# A nanobody against the charged strands of a cupredoxin-like domain

A site made of β-strands and charged side chains poses a problem of desolvation: each polar group that a binder covers gives up water and needs a partner in return. The target here, a bacterial EfeO-type cupredoxin-like domain-containing protein, presents such a site, with glutamates interspersed among basic and hydrophobic residues. A 122-residue nanobody is examined against it as a ranked series of mutants, each built on and compared with the best design so far, the incumbent. All structures and binding effects are computational estimates that only experiment could confirm.

Target sequence: MKFLYAILLLTPLVGYATETEFTLVIKDHKFEPAELVVPAGEKVKLFVVNKDASPEEFESYTLNREKVVAGNSTIKIYIGPLKPGRYPFIGEFNQATAQGVIVAK

Starting nanobody: QVQLQESGGGLVQPGGSLRLSCAASGFTISYYWHYWVRQAPGEGREWVSVIDPVTGIGYYADSVKGRFTIARDNVKNTLYLLMDSLKSDDTAVYYCAAFLKYDESDAPRKHWGQGTQVTVSS

Predicted complex (target, then binder):
Amino acid sequence: MKFLYAILLLTPLVGYATETEFTLVIKDHKFEPAELVVPAGEKVKLFVVNKDASPEEFESYTLNREKVVAGNSTIKIYIGPLKPGRYPFIGEFNQATAQGVIVAK
Amino acid sequence: QVQLQESGGGLVQPGGSLRLSCAASGFTISYYWHYWVRQAPGEGREWVSVIDPVTGIGYYADSVKGRFTIARDNVKNTLYLLMDSLKSDDTAVYYCAAFLKYDESDAPRKHWGQGTQVTVSS
């Protein structure tokens, strides 16, 4: 019976990888999803995909991040590592509709 | 040194017009996003207009759309806000701002002018 040592060679141990890349979509002057859960304590790569023809500015005081995304364009924002908590953000050019929160946990 | 200097504010009657200027030095305006923002007495800051550096297309807050025009002169390195059909609600200090290069952490690097007062009064 020699199956046990072959199993260790054939199955790469893929642990639970903490997802560290996330996407926010801007469409109709709104962020989707409006609530985005990210892992606390990890550096996170956030893609902001603007599907509107007009520009927007991702802005968060608590994340200390603000960056303009042109119409029909994508930008990348690095955030964290974050302590557990809620981190509000807005679209500065459409503040009444473009709102959301990043939840680190 | 990076500088933004607004000018062209003043006292104007309702229905009047003004042109604000924002002279930039230490950088080239056509490479960066530029804004106009205003702040009325006792109010928070209100975004007014932005110009896309690549397309040159201006975008406007609903409160000024159709009355204000953002423009630039790349030769003079100057941003403009052309204000028509002015109303008392347009009374504010107007600031121009630029997004310049972020630091390595993507922390914000807005540069602001000192502001120019616009007063719309009969």

Residues are numbered sequentially along each chain, not by an antibody scheme. In the starting model, the nanobody's CDR1, CDR2 and framework W47 together cover target P55, V68 and F93, while CDR3 reaches target N64, E66 and K67.

## CDR3 along the target strand

The F99N/P108N mutant, edited twice in CDR3, is predicted to show improved binding. Binder F99 lies against target E66 and V68, whereas N99 keeps only V68. Binder P108 rests on target N64 and E66, whereas N108 merely grazes E66, and binder K110 loses its salt bridge to target E92. These thinner contacts do not explain the gain, although amides may suit the surroundings of a glutamate better than nonpolar rings. Both edits are carried forward.

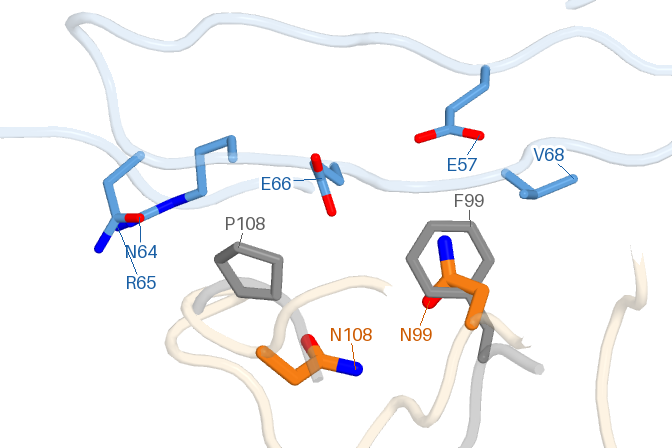
F99N and P108N near target E57, N64, R65, E66 and V68, with old side chains gray, new ones orange and target residues blue. These views use one predicted model apiece and draw its polar contacts as dashes; only those that persist from model to model count as bonds in the text.

The complex with the CDR3 mutant N99Y/A107E is modelled as less tight than the incumbent's. Binder Y99 retains target V68, adds contact with E66 and hydrogen-bonds to the E66 backbone. Binder E107 forms a salt bridge with target R65, where alanine has no steady partner. The added contacts do not account for the decline; a ring at 99 may carry a desolvation cost.

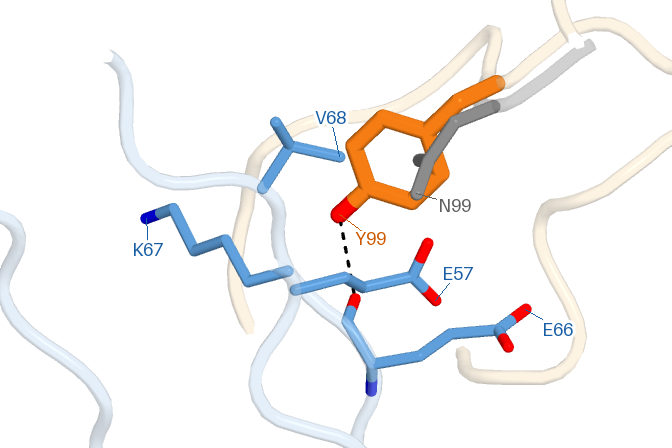
N99Y with target E57, E66, K67 and V68.

In the case of D103S/A107E, also in CDR3, predicted binding is essentially unaffected. Neither original residue holds the target steadily. Binder S103 brushes target K67 and K76, E107 makes a backbone hydrogen bond with target K67, and binder N108 now meets target R65 and bonds to the backbone of N64 and E66. The rearrangement brings no net advantage, and the incumbent stands.

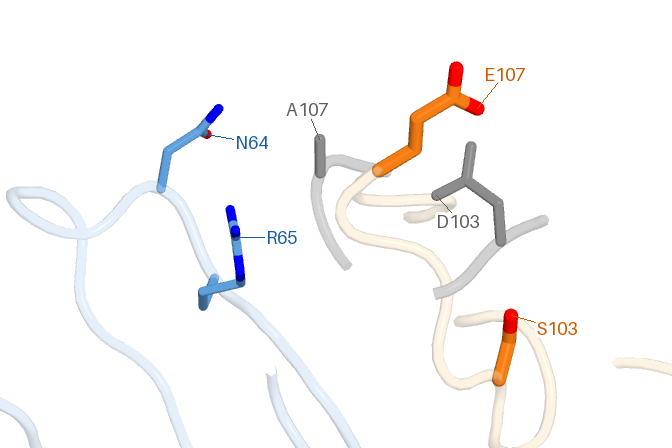
A107E and D103S with target N64 and R65.

The computed verdict on A107E/N108M is improved binding. Binder E107 only skims target K67, but M108 lies along target R65 and pairs backbone to backbone with E66. Elsewhere in CDR3, L100 and Y102 gain backbone hydrogen bonds with target K67, and D103 settles against target I75. Methionine can cover the aliphatic stem of an arginine and may thereby seat the loop, though neither edit is tested alone. This mutant becomes the incumbent.

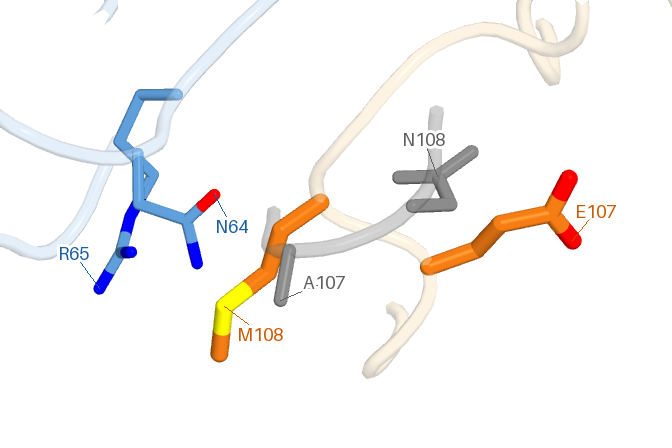
N108M and A107E beside target N64 and R65.

## CDR1 and CDR2 around target P55

The CDR1 mutant W33Y is predicted to be impaired in binding. The binder's tryptophan spans target P55, V68 and A70, while tyrosine reaches only V68. The smaller ring apparently cannot bridge this nonpolar patch, and a new contact between binder R109 and target Y61 does not compensate. W33 is retained.

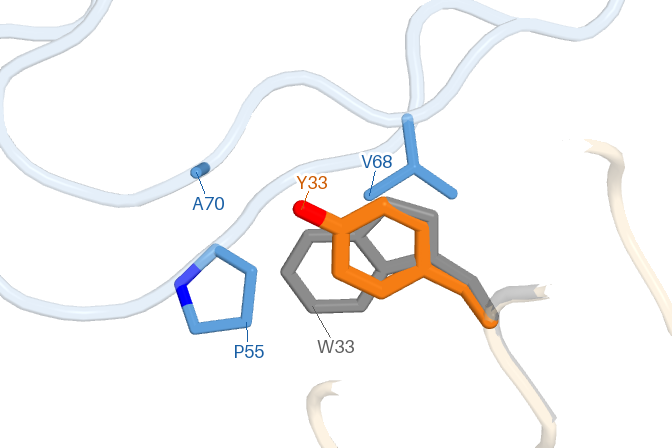
W33Y with target P55, V68 and A70.

The complex with W33I/Y59V, edited in CDR1 and CDR2, is expected to be far weaker than the incumbent's. Binder I33 again reaches only target V68. Binder Y59 rests against target S54 and P55, but valine scarcely reaches A53 and P55. The nanobody shifts, bringing its W47 and V50 onto target P55, while its Y35 and N99 lose hydrogen bonds to target E57. Loss of broad aromatic surfaces is a plausible cause, and neither edit is kept.

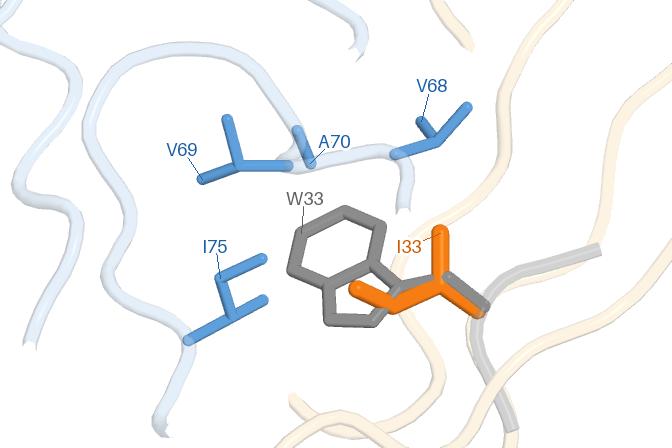
W33I with target V68, V69, A70 and I75, the old binder overlaid on the new pose.

## The basic end of CDR3

With V50I in CDR2 and R109Q in CDR3, predicted binding suffers greatly. In the incumbent, R109 lies against target N64 and E66, hydrogen-bonding to the first and forming a salt bridge with the second. The shorter, neutral glutamine finds no lasting partner. Binder I50 keeps target F93 and adds V68, but the pose moves, and binder N99 and L100 lose their bonds to target E66 and K67. The incumbent is unchanged.

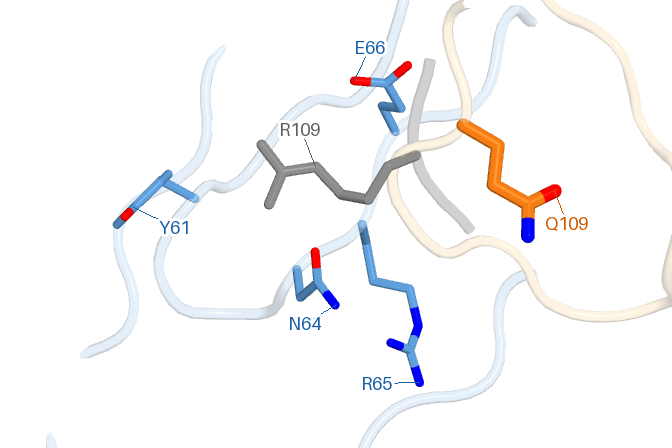
R109Q with target Y61, N64, R65 and E66.

The net prediction for R109S/K110A is much poorer binding. Binder K110 forms salt bridges with target E57, E59 and E66; alanine preserves only a backbone hydrogen bond with E66, which binder S109 hardly reaches. In the displaced pose, binder M108 gains target Y61 and N64, but binder N99 and L100 lose strand contacts. Removing both cations probably leaves the acidic cluster uncompensated, and the pair is set aside.

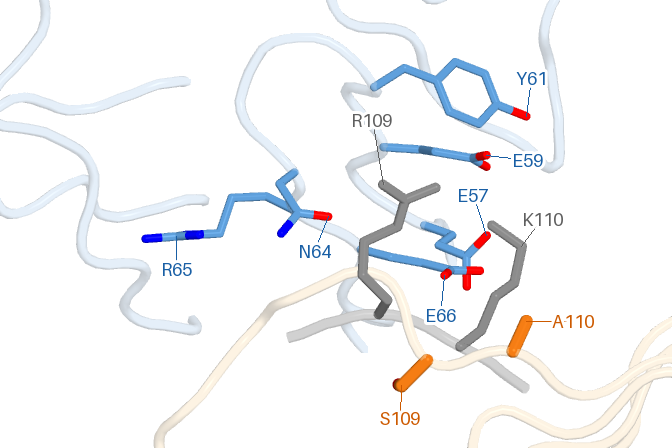
K110A and R109S with target E57, E59, Y61, N64, R65 and E66.

In modelled binding, the CDR3 mutant N99Y/R109T is severely impaired. Binder Y99 spreads over target E66, K67 and V68 but lacks the hydrogen bond to E57 that N99 makes in this incumbent. Binder T109 offers only a backbone bond to target E66. The pose changes, releasing binder L100 and Y102 from their bonds with target K67, and binder D103 from target I75. Either edit could contribute, and neither is adopted.

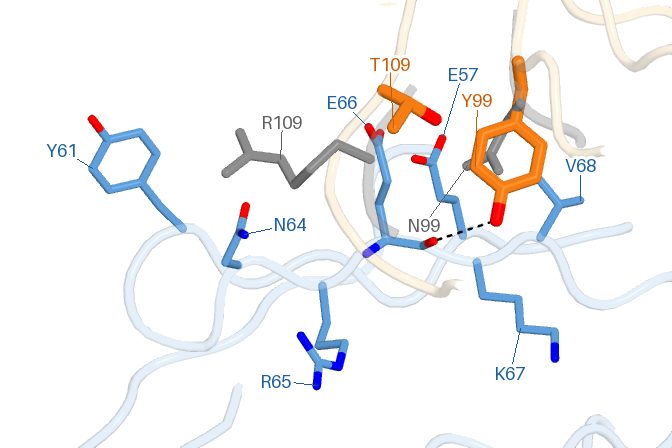
N99Y and R109T with target E57, N64, E66, K67 and V68.

The single mutant R109I is predicted to bind far less tightly than the incumbent. Isoleucine makes only glancing contact with target E66 and can supply neither arginine's charge nor its side-chain hydrogen bonds. The nanobody repositions, its D106 engaging target K67 and the Y78 backbone while its N99 and L100 again lose strand contacts. This isolated edit suggests that R109 holds CDR3 in register, and arginine stays.

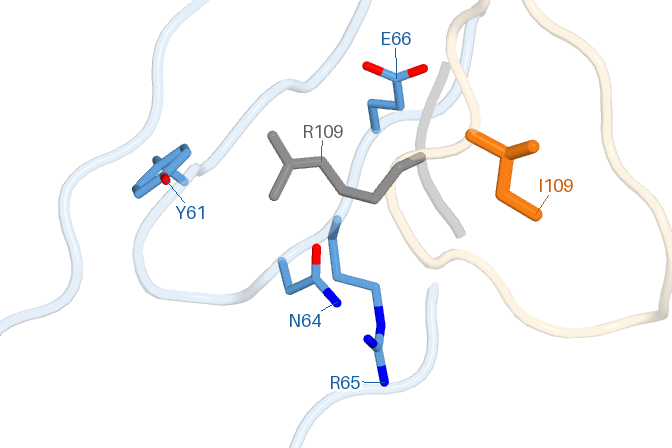
R109I beside target Y61, N64, R65 and E66.

## The surroundings of target E57 and F93

For Y35F in CDR1 combined with K110Y in CDR3, computed binding suffers heavily. Binder F35 touches target V68 and F93 but has no hydroxyl to bond with E57. Binder Y110 does hydrogen-bond to target E57, yet a neutral phenol cannot replace the lysine's salt bridges. The pose slips, and binder N99 loses its hold on target E57, E66 and V68. Both edits are dropped.

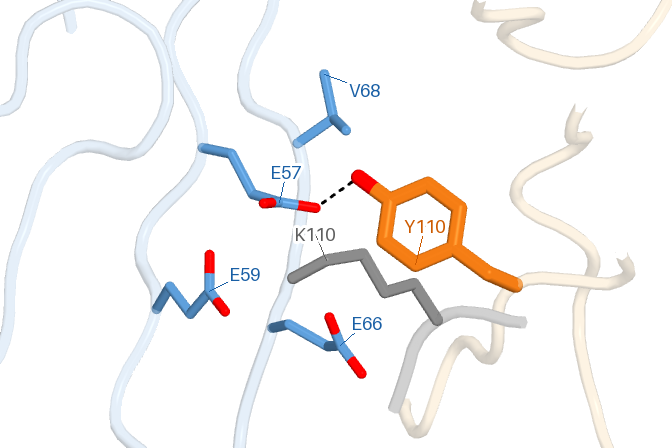
K110Y with target E57, E59, E66 and V68.

The predicted result of Y35L alone is improved binding. Leucine keeps the CDR1 contact with target F93, although binder positions 35 and 99 both give up hydrogen bonds to target E57. In exchange, framework W47 meets target E92, and binder N99 bonds to the backbone of target V68. The tyrosine hydroxyl thus appears dispensable, and a smaller hydrophobe may let its neighbours settle more favourably. This mutant becomes the incumbent.

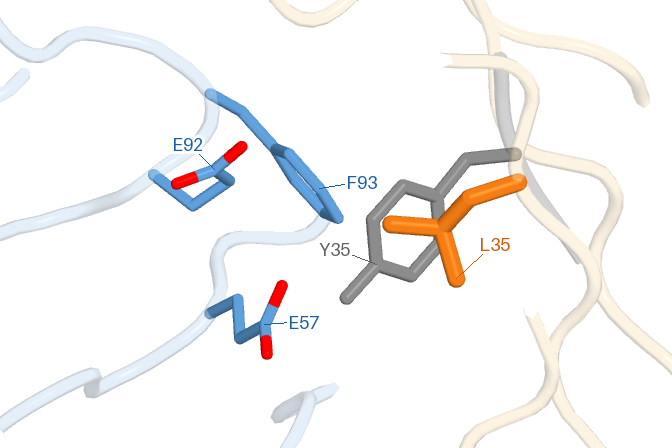
Y35L with target E57, E92 and F93.

## The middle of CDR3, its base and neighbouring positions

The CDR3 mutant D103S is predicted to be greatly impaired in binding. The incumbent's D103 sits against target I75 and hydrogen-bonds to the K76 backbone, whereas serine makes no stable contact. The bonds from binder L100 and Y102 to target K67 also disappear, as does the salt bridge from binder E104 to target K76. The earlier tolerance of D103S alongside A107E probably reflects a loop in which the aspartate is not yet engaged. D103 is kept.

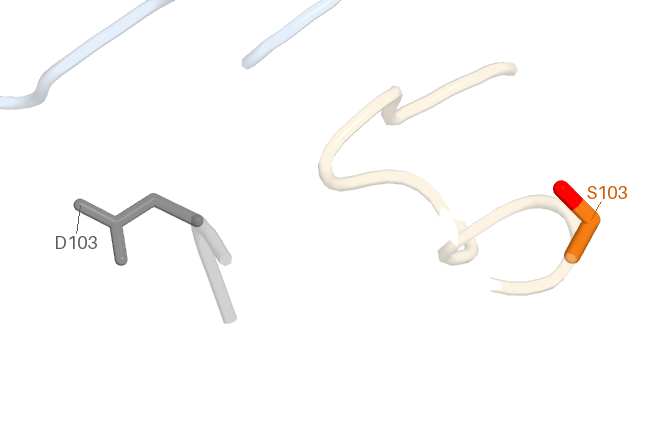
D103S, with the old binder overlaid on the new pose and no target residue near enough to draw.

The complex with L35I/K110L, edited in CDR1 and CDR3, is computed to be far weaker than the incumbent's. No reliable pose emerges, so the new contacts cannot be described. Leucine cannot reproduce the salt bridges of binder K110 with target E57, E59 and E66, but β-branching at binder position 35, beside target F93, may also matter. The incumbent stands.

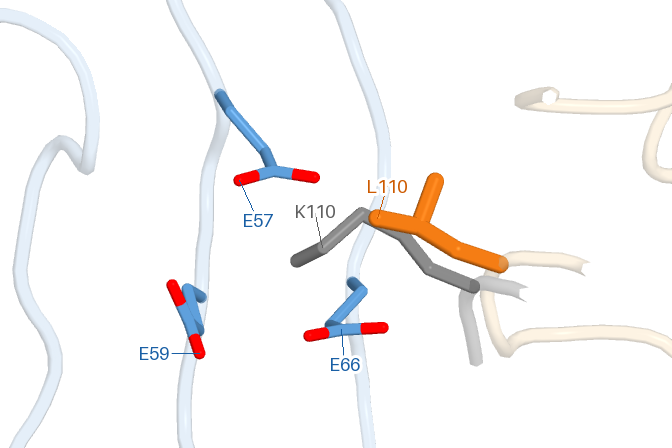
K110L with target E57, E59 and E66.

As for the CDR3 pair D103T/R109T, predicted binding suffers sharply. Binder T103 loses target I75 and K76. The incumbent's R109, now without its salt bridge, still lies against target N64 and E66 and hydrogen-bonds to N64; threonine manages only a backbone bond with E66. In the altered pose, binder D106 pairs with the target E66 backbone, while binder N99 trades target E66 and V68 for E57. The loop appears to change register, and neither edit is retained.

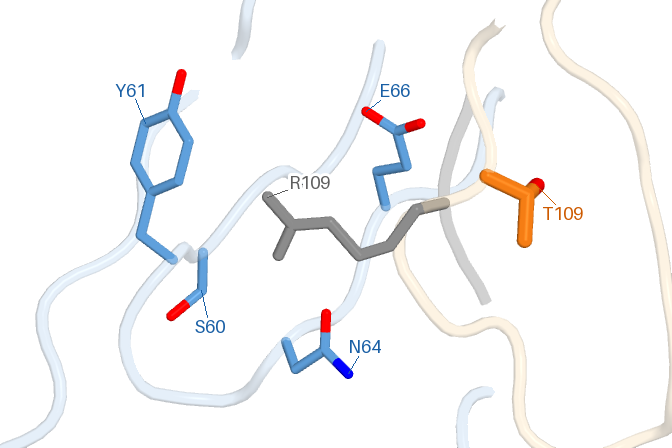
R109T with target S60, Y61, N64 and E66.

The modelled outcome of V50T/R109S, in CDR2 and CDR3, is much poorer binding. Binder T50, similar in shape to valine, still meets target F93, but binder S109 makes only a backbone bond with target E66. The pose moves, binder D106 and N99 rearrange much as in the preceding mutant, and binder L35 leaves target F93. The resemblance is consistent with a shared cost of losing arginine, without excluding one from V50T. The pair is discarded.

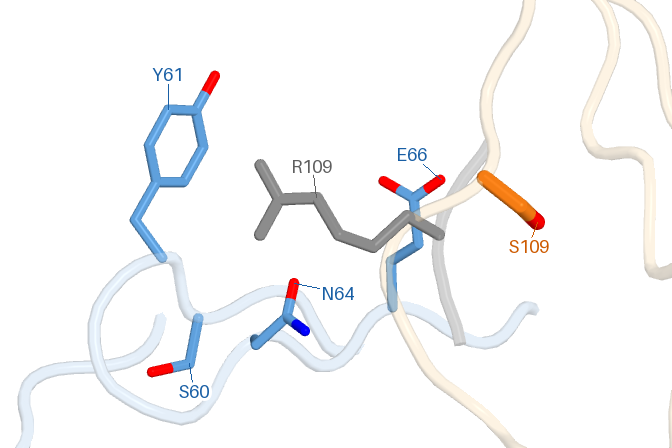
R109S with target S60, Y61, N64 and E66.

The CDR3 mutant E107Y is expected to show impaired binding. Binder E107 only grazes target K67, while tyrosine leans on R65. Framework R45 gains a salt bridge with target E59, and binder M108 reaches target K67, but binder N99 exchanges its bonds to the target E66 and V68 backbone for one to E57. A local gain therefore seems to disturb strand pairing elsewhere, and glutamate remains.

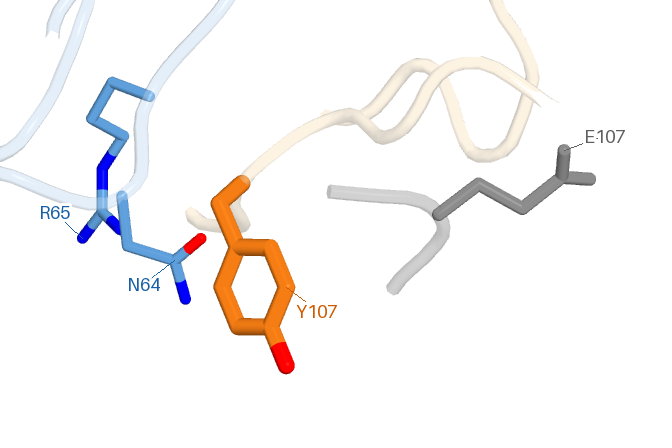
E107Y with target N64 and R65, the old binder overlaid on the new pose.

## The interface as a whole

The best design of the series carries Y35L, F99N, A107E and P108M relative to the start. It is predicted to bind far better than the starting nanobody, and its interface is modelled with confidence.

Final nanobody: QVQLQESGGGLVQPGGSLRLSCAASGFTISYYWHLWVRQAPGEGREWVSVIDPVTGIGYYADSVKGRFTIARDNVKNTLYLLMDSLKSDDTAVYYCAANLKYDESDEMRKHWGQGTQVTVSS

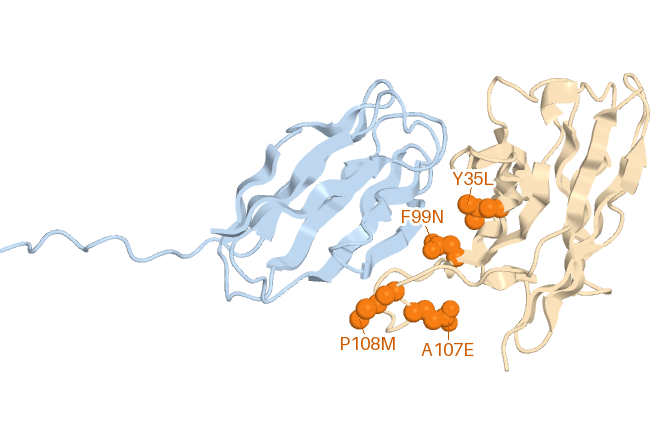
The final complex, with the target pale blue, the binder pale orange and side chains that differ from the start as orange spheres.

The predictions favour a CDR3 hydrogen-bonded along the target strand from N64 to V68. On the binder, this means arginine at 109 against target N64 and E66, and aspartate at 103 against target I75 and K76, both supported by single edits. Paired edits suggest, less directly, lysine at 110 facing the target's E57, E59 and E66, a small amide at 99 and methionine at 108. The nonpolar surface is best served by binder W33 across target P55, V68 and A70, with binder Y59 alongside, and by binder L35, W47 and V50 around target F93.

The predictions disfavour removing the binder's cations at 109 and 110, shrinking W33, replacing an engaged D103, and placing tyrosine at 107 or, less certainly, at 99. On this site, an added side-chain contact appears to be worth little if it costs CDR3 its backbone hydrogen bonds with the target.